User: The target is the phage transcriptional regulator AlpA from Desulfovibrionaceae.

Target sequence: MGGHSQKENGQLQNDLHKPERLLRLPAVLDRIGYKRSRFLDLVRQGVFPKPVKLGGRAVAWPESVVDDLVDRLVAGKGATHE

Starting nanobody, numbered sequentially along the chain: QVQLQESGGGLVQAGGSLRLSCTTSGFTSSINFESWFRQAPGEEREFVGAINVKSGSTYYADSVKGRFTISRDNAKNTFYLQMNSLKTEDTAVYYCAAITYDYDAGEYYIYWGQGTQVTVSS

Modelled complex:
Amino acid sequence: MGGHSQKENGQLQNDLHKPERLLRLPAVLDRIGYKRSRFLDLVRQGVFPKPVKLGGRAVAWPESVVDDLVDRLVAGKGATHE
Amino acid sequence: QVQLQESGGGLVQAGGSLRLSCTTSGFTSSINFESWFRQAPGEEREFVGAINVKSGSTYYADSVKGRFTISRDNAKNTFYLQMNSLKTEDTAVYYCAAITYDYDAGEYYIYWGQGTQVTVSS
Repeated sequence: MGGHSQKENGQLQNDLHKPERLLRLPAVLDRIGYKRSRFLDLVRQGVFPKPVKLGGRAVAWPESVVDDLVDRLVAGKGATHE
Repeated sequence: QVQLQESGGGLVQAGGSLRLSCTTSGFTSSINFESWFRQAPGEEREFVGAINVKSGSTYYADSVKGRFTISRDNAKNTFYLQMNSLKTEDTAVYYCAAITYDYDAGEYYIYWGQGTQVTVSS
């Protein structure tokens, strides 16, 4: 999966012909290790990325957005397991 | 090969109107939602609105409700964003997107367009 770490020239645009998986909240929480209420609070505060809407009240996060968030948390700029 | 292509972006005065188009091709399964997003420099990509392809129900971000309308033309594989009463705050790159559901994987997938610039001058 290392080949998708490049974000030069809009990596999401370079993947336009390939679908991106959308992760629902349980899958997101599983990857980052946050409790539901804390994660959603940080999203509301703008600290964590906002989801895309699936229509109605359903939401999800693009997998690349979640992976970037995990990378950022591991890299230490807020890595104290916030 | 799946493709989404936006068109119709450009420069428009505040208070004006603009219609964006998104043409879809190459999908082998039905699209569930057709959506618009936008992104200003240095900001997150933000949801603008969506249409449920089957029901026709539409959904909008609060910032654009009453000013923007999503519609589709099934015969042309095209959906639209009609933007009225434009404000300078609406300046952004606008992306269309298609959302599908894969029953075998139990997952939603999103396909992004390449983006079209909308600039609203005062």

Reply: All structures and binding changes discussed here are computational predictions, not laboratory measurements.

User: What does Y59F/Y108F do to the nanobody?

Reply: It is predicted to be neutral, so the starting design stays. Each mutation removes a hydroxyl and keeps the aromatic ring. In CDR3, Phe108 retains the tyrosine's backbone hydrogen bond with target Leu22 and its packing against target Leu22 and Leu54. In CDR2, Phe59 still lies against target Gly55 but loses Gly56. Neither hydroxyl appears to contribute much.

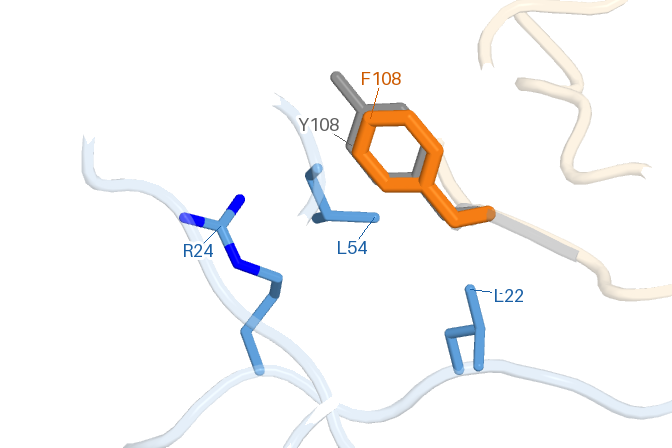
Y108F is shown with the old side chain in gray, the new one in orange, and target Leu22, Arg24 and Leu54 in blue. The close-ups each come from a single predicted structure, whose polar contacts are dashed; the text counts only contacts that most of the models share.

User: What about Y109R/Y111N?

Reply: This variant is predicted to weaken binding and is set aside. In CDR3, Tyr109 covers target Pro19, Glu20 and Arg21, while Tyr111 rests on Pro19. With both replaced, the nanobody cannot be placed reliably. Aromatic rings often stack well on proline, so losing both may remove useful support.

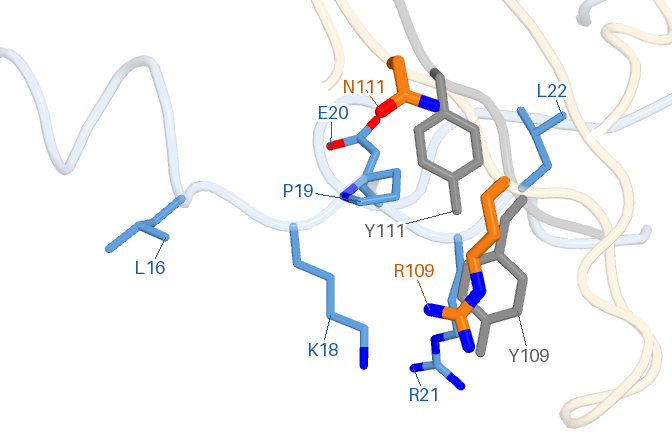
Y109R/Y111N is shown with target Leu16, Lys18, Pro19, Glu20, Arg21 and Leu22.

User: How does F33L/Y108W fare?

Reply: It is expected to enhance affinity and becomes the best design so far. Trp108 keeps the backbone bond to target Leu22 and presents a broader ring to Leu22 and Leu54, which plausibly suits these nonpolar side chains. In CDR1, Leu33 touches target Leu54 but gives up the phenylalanine's contact with Gly55. Binder Tyr59 also loses target Gly55, and binder Tyr109 loses target Pro19 and Glu20. Either mutation could account for the gain.

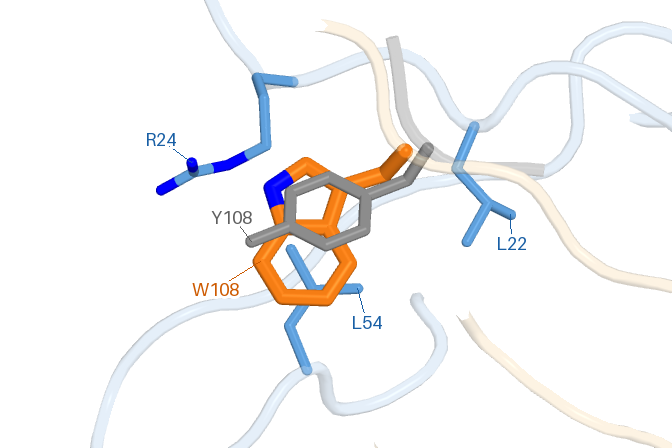
Y108W is shown beside target Leu22, Arg24 and Leu54.

User: And K54R/W108Y on that design?

Reply: The pair is predicted to be deleterious, so Lys54 and Trp108 stay. Binder position 54, in CDR2, has no consistent target contact with either side chain. Tyr108 meets the same target leucines as tryptophan, and binder Phe47 and Tyr109 gain contacts with target Lys53 and Pro19, respectively. The smaller ring may cover the leucines less well, though an effect of K54R cannot be excluded.

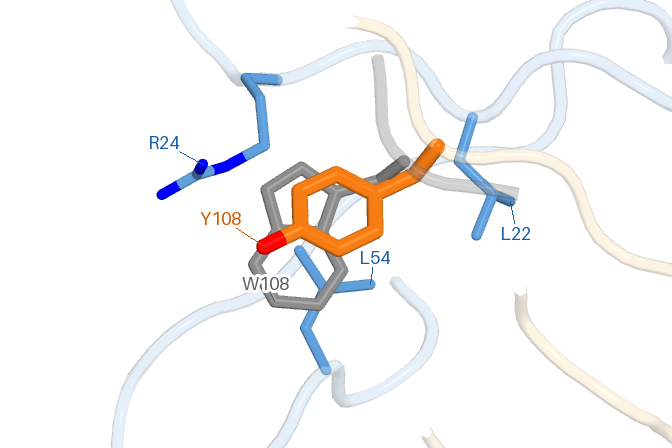
W108Y is shown beside target Leu22, Arg24 and Leu54.

User: What happens with L33W/I110L?

Reply: Binding is predicted to weaken, and neither mutation is kept. In CDR3, Leu110 preserves isoleucine's backbone bond to target Glu20 and its contact with Leu22, but no longer packs against Glu20. Trp33 reaches target Gly55 as well as Leu54. The nanobody shifts and picks up other contacts, including a salt bridge from its Glu107 to target Arg21, yet these apparently do not compensate for the altered fit.

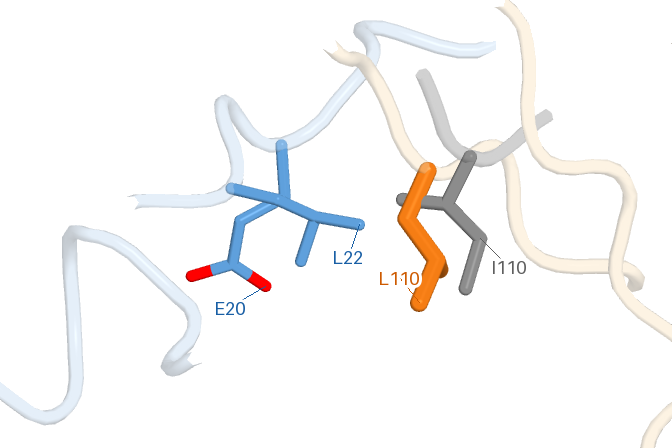
I110L is shown with target Glu20 and Leu22.

User: What is the prediction for Y59M/Y111R?

Reply: Affinity is expected to stay about the same, so the best design so far is unchanged. Met59 settles against target Lys53, which tyrosine only grazes. Arg111 keeps the contact with target Pro19, adds a salt bridge to Asp15, and both touches His17 and bonds to its backbone. Binder Tyr109 also regains target Pro19. The new polar interactions may only repay the cost of displacing water.

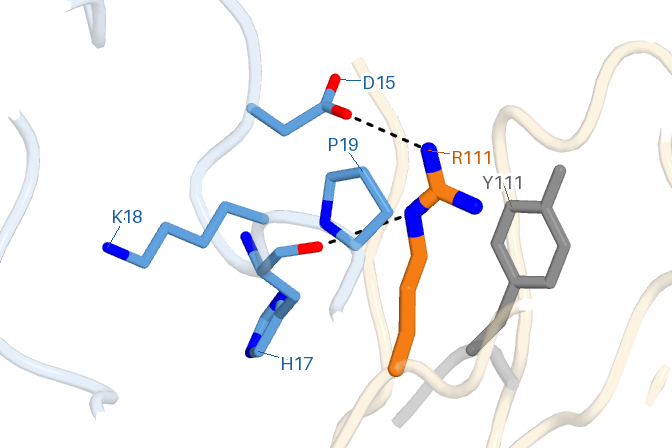
Y111R is shown with target Asp15, His17, Lys18 and Pro19.

User: How about L33Y/I110M?

Reply: This variant is expected to reduce affinity and is dropped. Like leucine, Met110 holds the backbone bond to target Glu20 and touches Leu22, but loses the packing against Glu20. Tyr33 extends to target Gly55. The nanobody moves, gaining contacts around target Lys53, Gly55 and Gly56, while its Trp108 leaves target Leu54. Isoleucine's branched shape may help seat CDR3, although the bulkier residue 33 could also cause the movement.

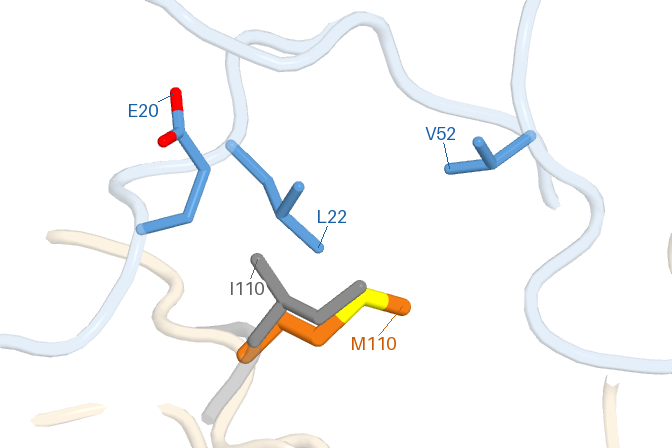
I110M is shown with target Glu20, Leu22 and Val52.

User: What does W108Y/I110W do?

Reply: It is predicted to weaken binding greatly and is not carried forward. Trp108 and Ile110 normally pair their backbones with the target strand at Leu22 and Glu20, and both side chains touch Leu22. The variant has no dependable bound arrangement. Since tyrosine at 108 is compatible with docking in the starting design, crowding by Trp110 is the likelier explanation.

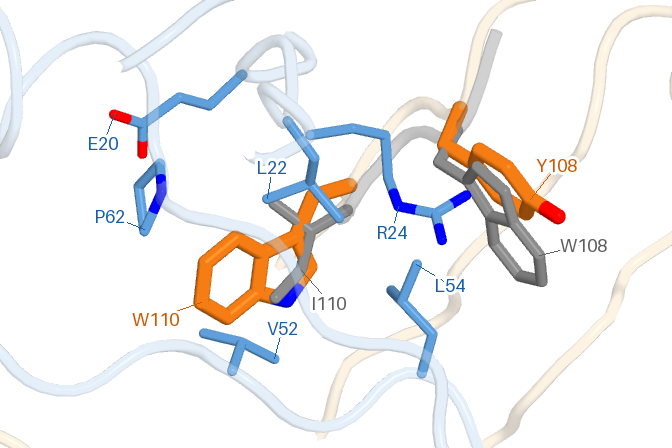
W108Y/I110W is shown with target Glu20, Leu22, Arg24, Val52, Leu54 and Pro62.

User: And Y109N/Y111F?

Reply: Reduced affinity is expected, so both tyrosines stay. Tyr109 lies against target Arg21, whereas Asn109 touches Pro19 instead. Phe111 remains on target Pro19, and binder Glu107 gains a salt bridge to target Arg21. A small amide may be a poor substitute for a ring lying along arginine, though the missing hydroxyl at 111 could matter too.

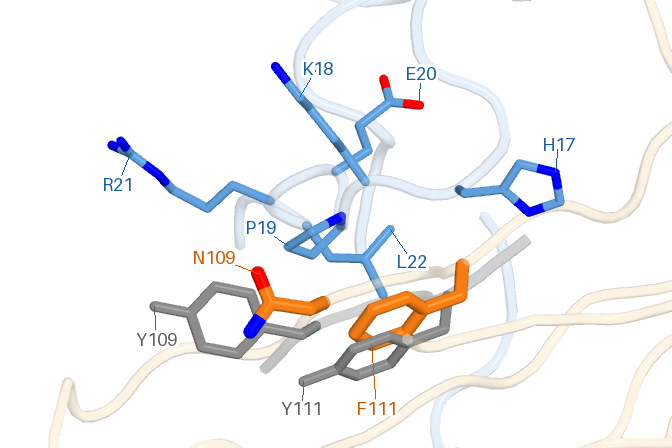
Y109N/Y111F is shown with target His17, Lys18, Pro19, Glu20, Arg21 and Leu22.

User: What comes of W108G/I110Y?

Reply: The combination is predicted to be strongly deleterious and is discarded. No trustworthy placement emerges, so only the old contacts offer clues. Glycine removes the side chain that covers target Leu22 and Leu54 and may loosen the paired backbone. Tyrosine puts a large ring where compact Ile110 fits against target Glu20 and Leu22.

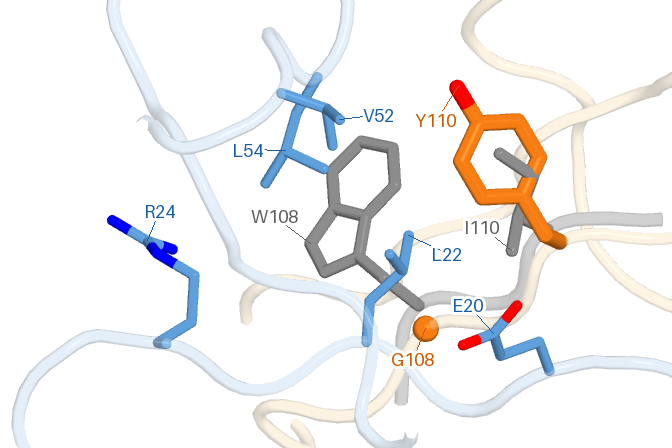
W108G/I110Y is shown with target Glu20, Leu22, Arg24, Val52 and Leu54.

User: How does Y109V/I110H compare?

Reply: It is expected to reduce affinity sharply, and the best design so far stands. Valine removes the ring beside target Arg21, while histidine brings a polar ring to the position that touches target Glu20 and Leu22. How this variant would sit is uncertain, but changing both neighbors plausibly disturbs the pairing of CDR3 with the target strand.

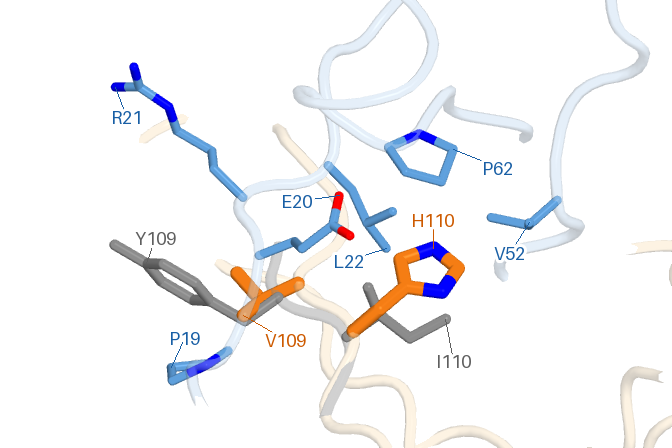
Y109V/I110H is laid onto the earlier design's pose, with target Pro19, Glu20, Arg21, Leu22, Val52 and Pro62.

User: What about E34L/S55D?

Reply: This variant is predicted to strengthen binding, and both mutations are carried forward. Neither binder position 34 in CDR1 nor 55 in CDR2 contacts the target consistently, before or after. Elsewhere, binder Leu33 gains target Lys53 and binder Tyr109 regains target Pro19. Direct contacts do not explain the result, which may reflect better support for the loops or a longer-range charge effect.

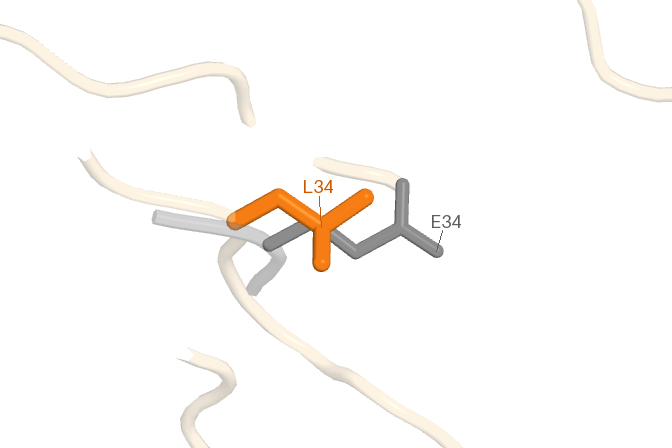
E34L is shown with no target residue near enough to be drawn.

User: What does N52D/Y109F do from there?

Reply: It is predicted to be beneficial and becomes the best design so far. Phe109 keeps the tyrosine's contacts with target Pro19 and Arg21 and adds Glu20, suggesting that the ring serves here without a hydroxyl. In CDR2, Asn52 only brushes target Gly55, and Asp52 has no persistent contact. Framework Gln114 of the binder also meets target His17. The contributions of the two mutations cannot be separated.

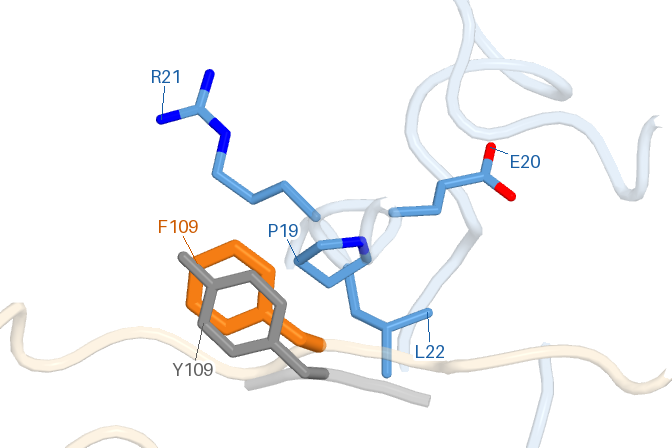
Y109F is shown with target Pro19, Glu20, Arg21 and Leu22.

User: And N32D/Y111F?

Reply: A large reduction in affinity is expected, so neither mutation is kept. In CDR1, Asn32 hydrogen-bonds to the backbone of target Leu54, and Asp32 loses that contact. Binder Ile99 also comes away from target Leu54, while Phe111 stays on target Pro19. Aspartate lacks asparagine's side-chain hydrogen-bond donor, which could explain the loss. However, both variants containing Y111F fare worse, so it may share the blame.

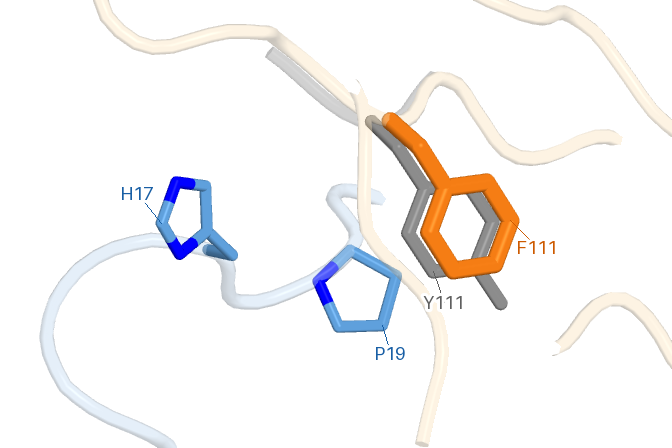
Y111F is shown beside target His17 and Pro19.

User: What is expected of Y59N/I110L?

Reply: It is predicted to weaken binding substantially and is rejected. Tyr59 only skims target Gly56, whereas Asn59 touches and hydrogen-bonds to Lys53. Yet the nanobody shifts, and its framework Phe47 loses that same lysine. Leu110 again keeps the backbone bond to target Glu20 while losing the packing there. Both I110L variants move and fare worse, hinting that shape matters here as well as hydrophobicity.

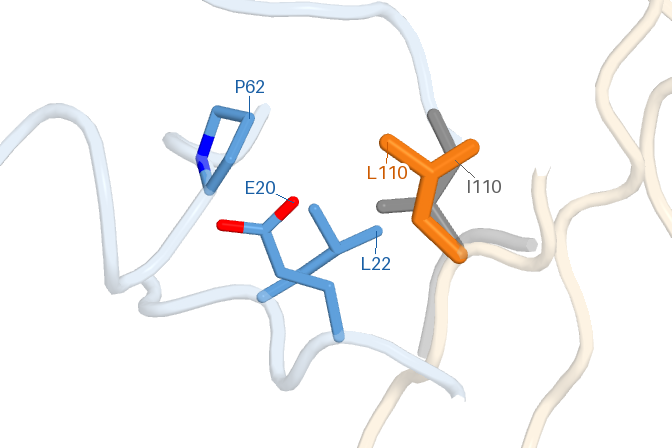
I110L is shown with target Glu20, Leu22 and Pro62.

User: How does L33D/I99Y fare?

Reply: The pair is predicted to be highly deleterious and is left out. Leu33 normally rests on target Lys53 and Leu54, and Ile99 in CDR3 spans target Leu22 and Leu54. The variant cannot be positioned with confidence. A charge beside this nonpolar patch is probably costly, and tyrosine may be too bulky for the space at 99.

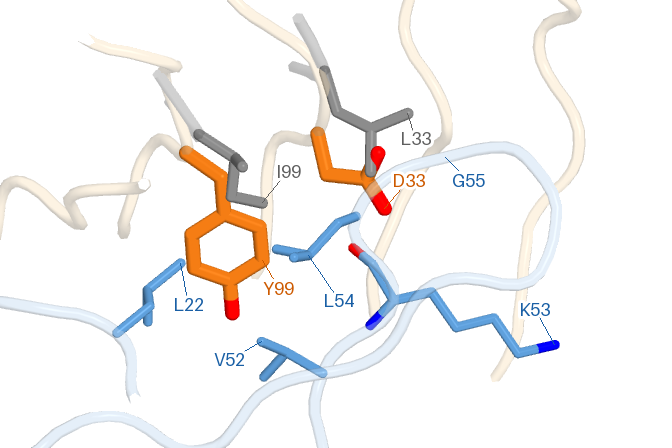
L33D/I99Y is shown with target Leu22, Val52, Lys53, Leu54 and Gly55.

User: What happens with E107D/F109A?

Reply: These mutations are expected to reduce affinity, so Glu107 and Phe109 remain. In CDR3, Glu107 packs against target Arg21 and forms a salt bridge with it, but the shorter Asp107 hardly reaches it. Ala109 makes only glancing contact along target Pro19 to Leu22, where the ring covers Pro19 to Arg21. Both positions seem to lose useful reach.

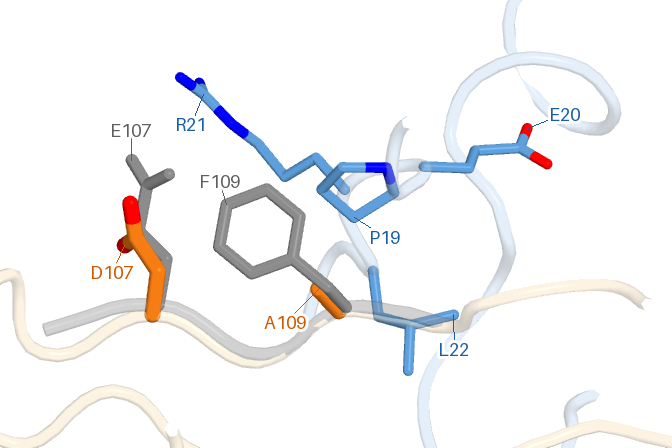
E107D/F109A is shown with target Pro19, Glu20, Arg21 and Leu22.

User: What about L33Q/W108L?

Reply: Binding is predicted to weaken greatly, and the variant is not adopted. Leu108 keeps the backbone bond and packing with target Leu22 but loses Leu54. Gln33 still touches target Leu54 and bonds to the backbone of Lys53 and Gly55. Meanwhile the nanobody shifts, and its Asn32 loses the bond to target Leu54. The new hydrogen bonds apparently cannot replace the original fit around that leucine.

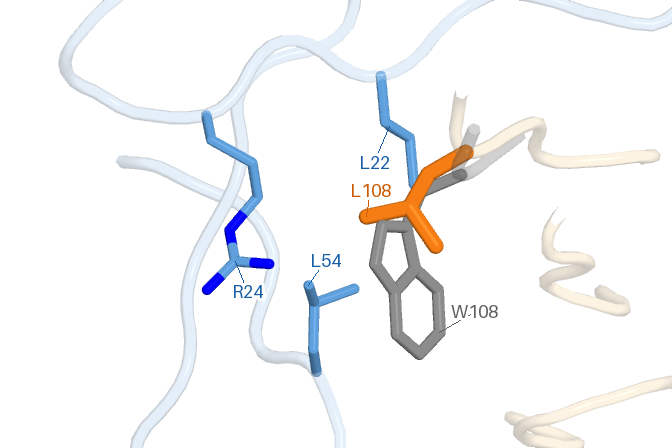
W108L is shown beside target Leu22, Arg24 and Leu54.

User: Which design is best overall?

Reply: It is the one carrying F33L/E34L/N52D/S55D/Y108W/Y109F. It is predicted to bind much more strongly than the starting nanobody, with moderate confidence in the modelled interface.

Its sequence is: QVQLQESGGGLVQAGGSLRLSCTTSGFTSSINLLSWFRQAPGEEREFVGAIDVKDGSTYYADSVKGRFTISRDNAKNTFYLQMNSLKTEDTAVYYCAAITYDYDAGEWFIYWGQGTQVTVSS

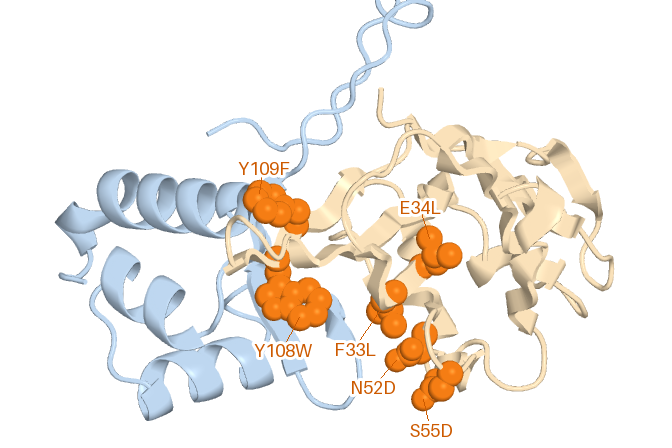
The whole final complex is shown with the target in pale blue, the binder in pale orange, and side chains that differ from the start as orange spheres.

User: What does this target want from a binder?

Reply: The predictions favor a CDR3 that pairs its backbone with target Glu20 and Leu22 and covers the nonpolar patch of Leu22 and Leu54. On the binder, that means a broad tryptophan ring at 108 and compact, branched isoleucine at 110, supported by Ile99. They also favor phenylalanine at 109 along target Pro19 to Arg21, and glutamate at 107, long enough to reach target Arg21. Tyr111 covers target Pro19, with arginine apparently tolerated in its place.

On the target's Val52 to Gly55 strand, the favored binder residues are Leu33 for nonpolar packing, Asn32 for its bond to the target backbone, and framework Phe37 and Phe47. Binder Leu34, Asp52 and Asp55 accompany predicted gains without lasting contacts of their own.

Because the mutations come in pairs, these individual preferences are inferences. The predictions argue against replacing Ile110, shrinking 108, removing the ring at 109, or putting polar or very bulky residues at 33. They give little reason to add hydrogen bonds or salt bridges at the expense of the fit around the target's Leu22 and Leu54.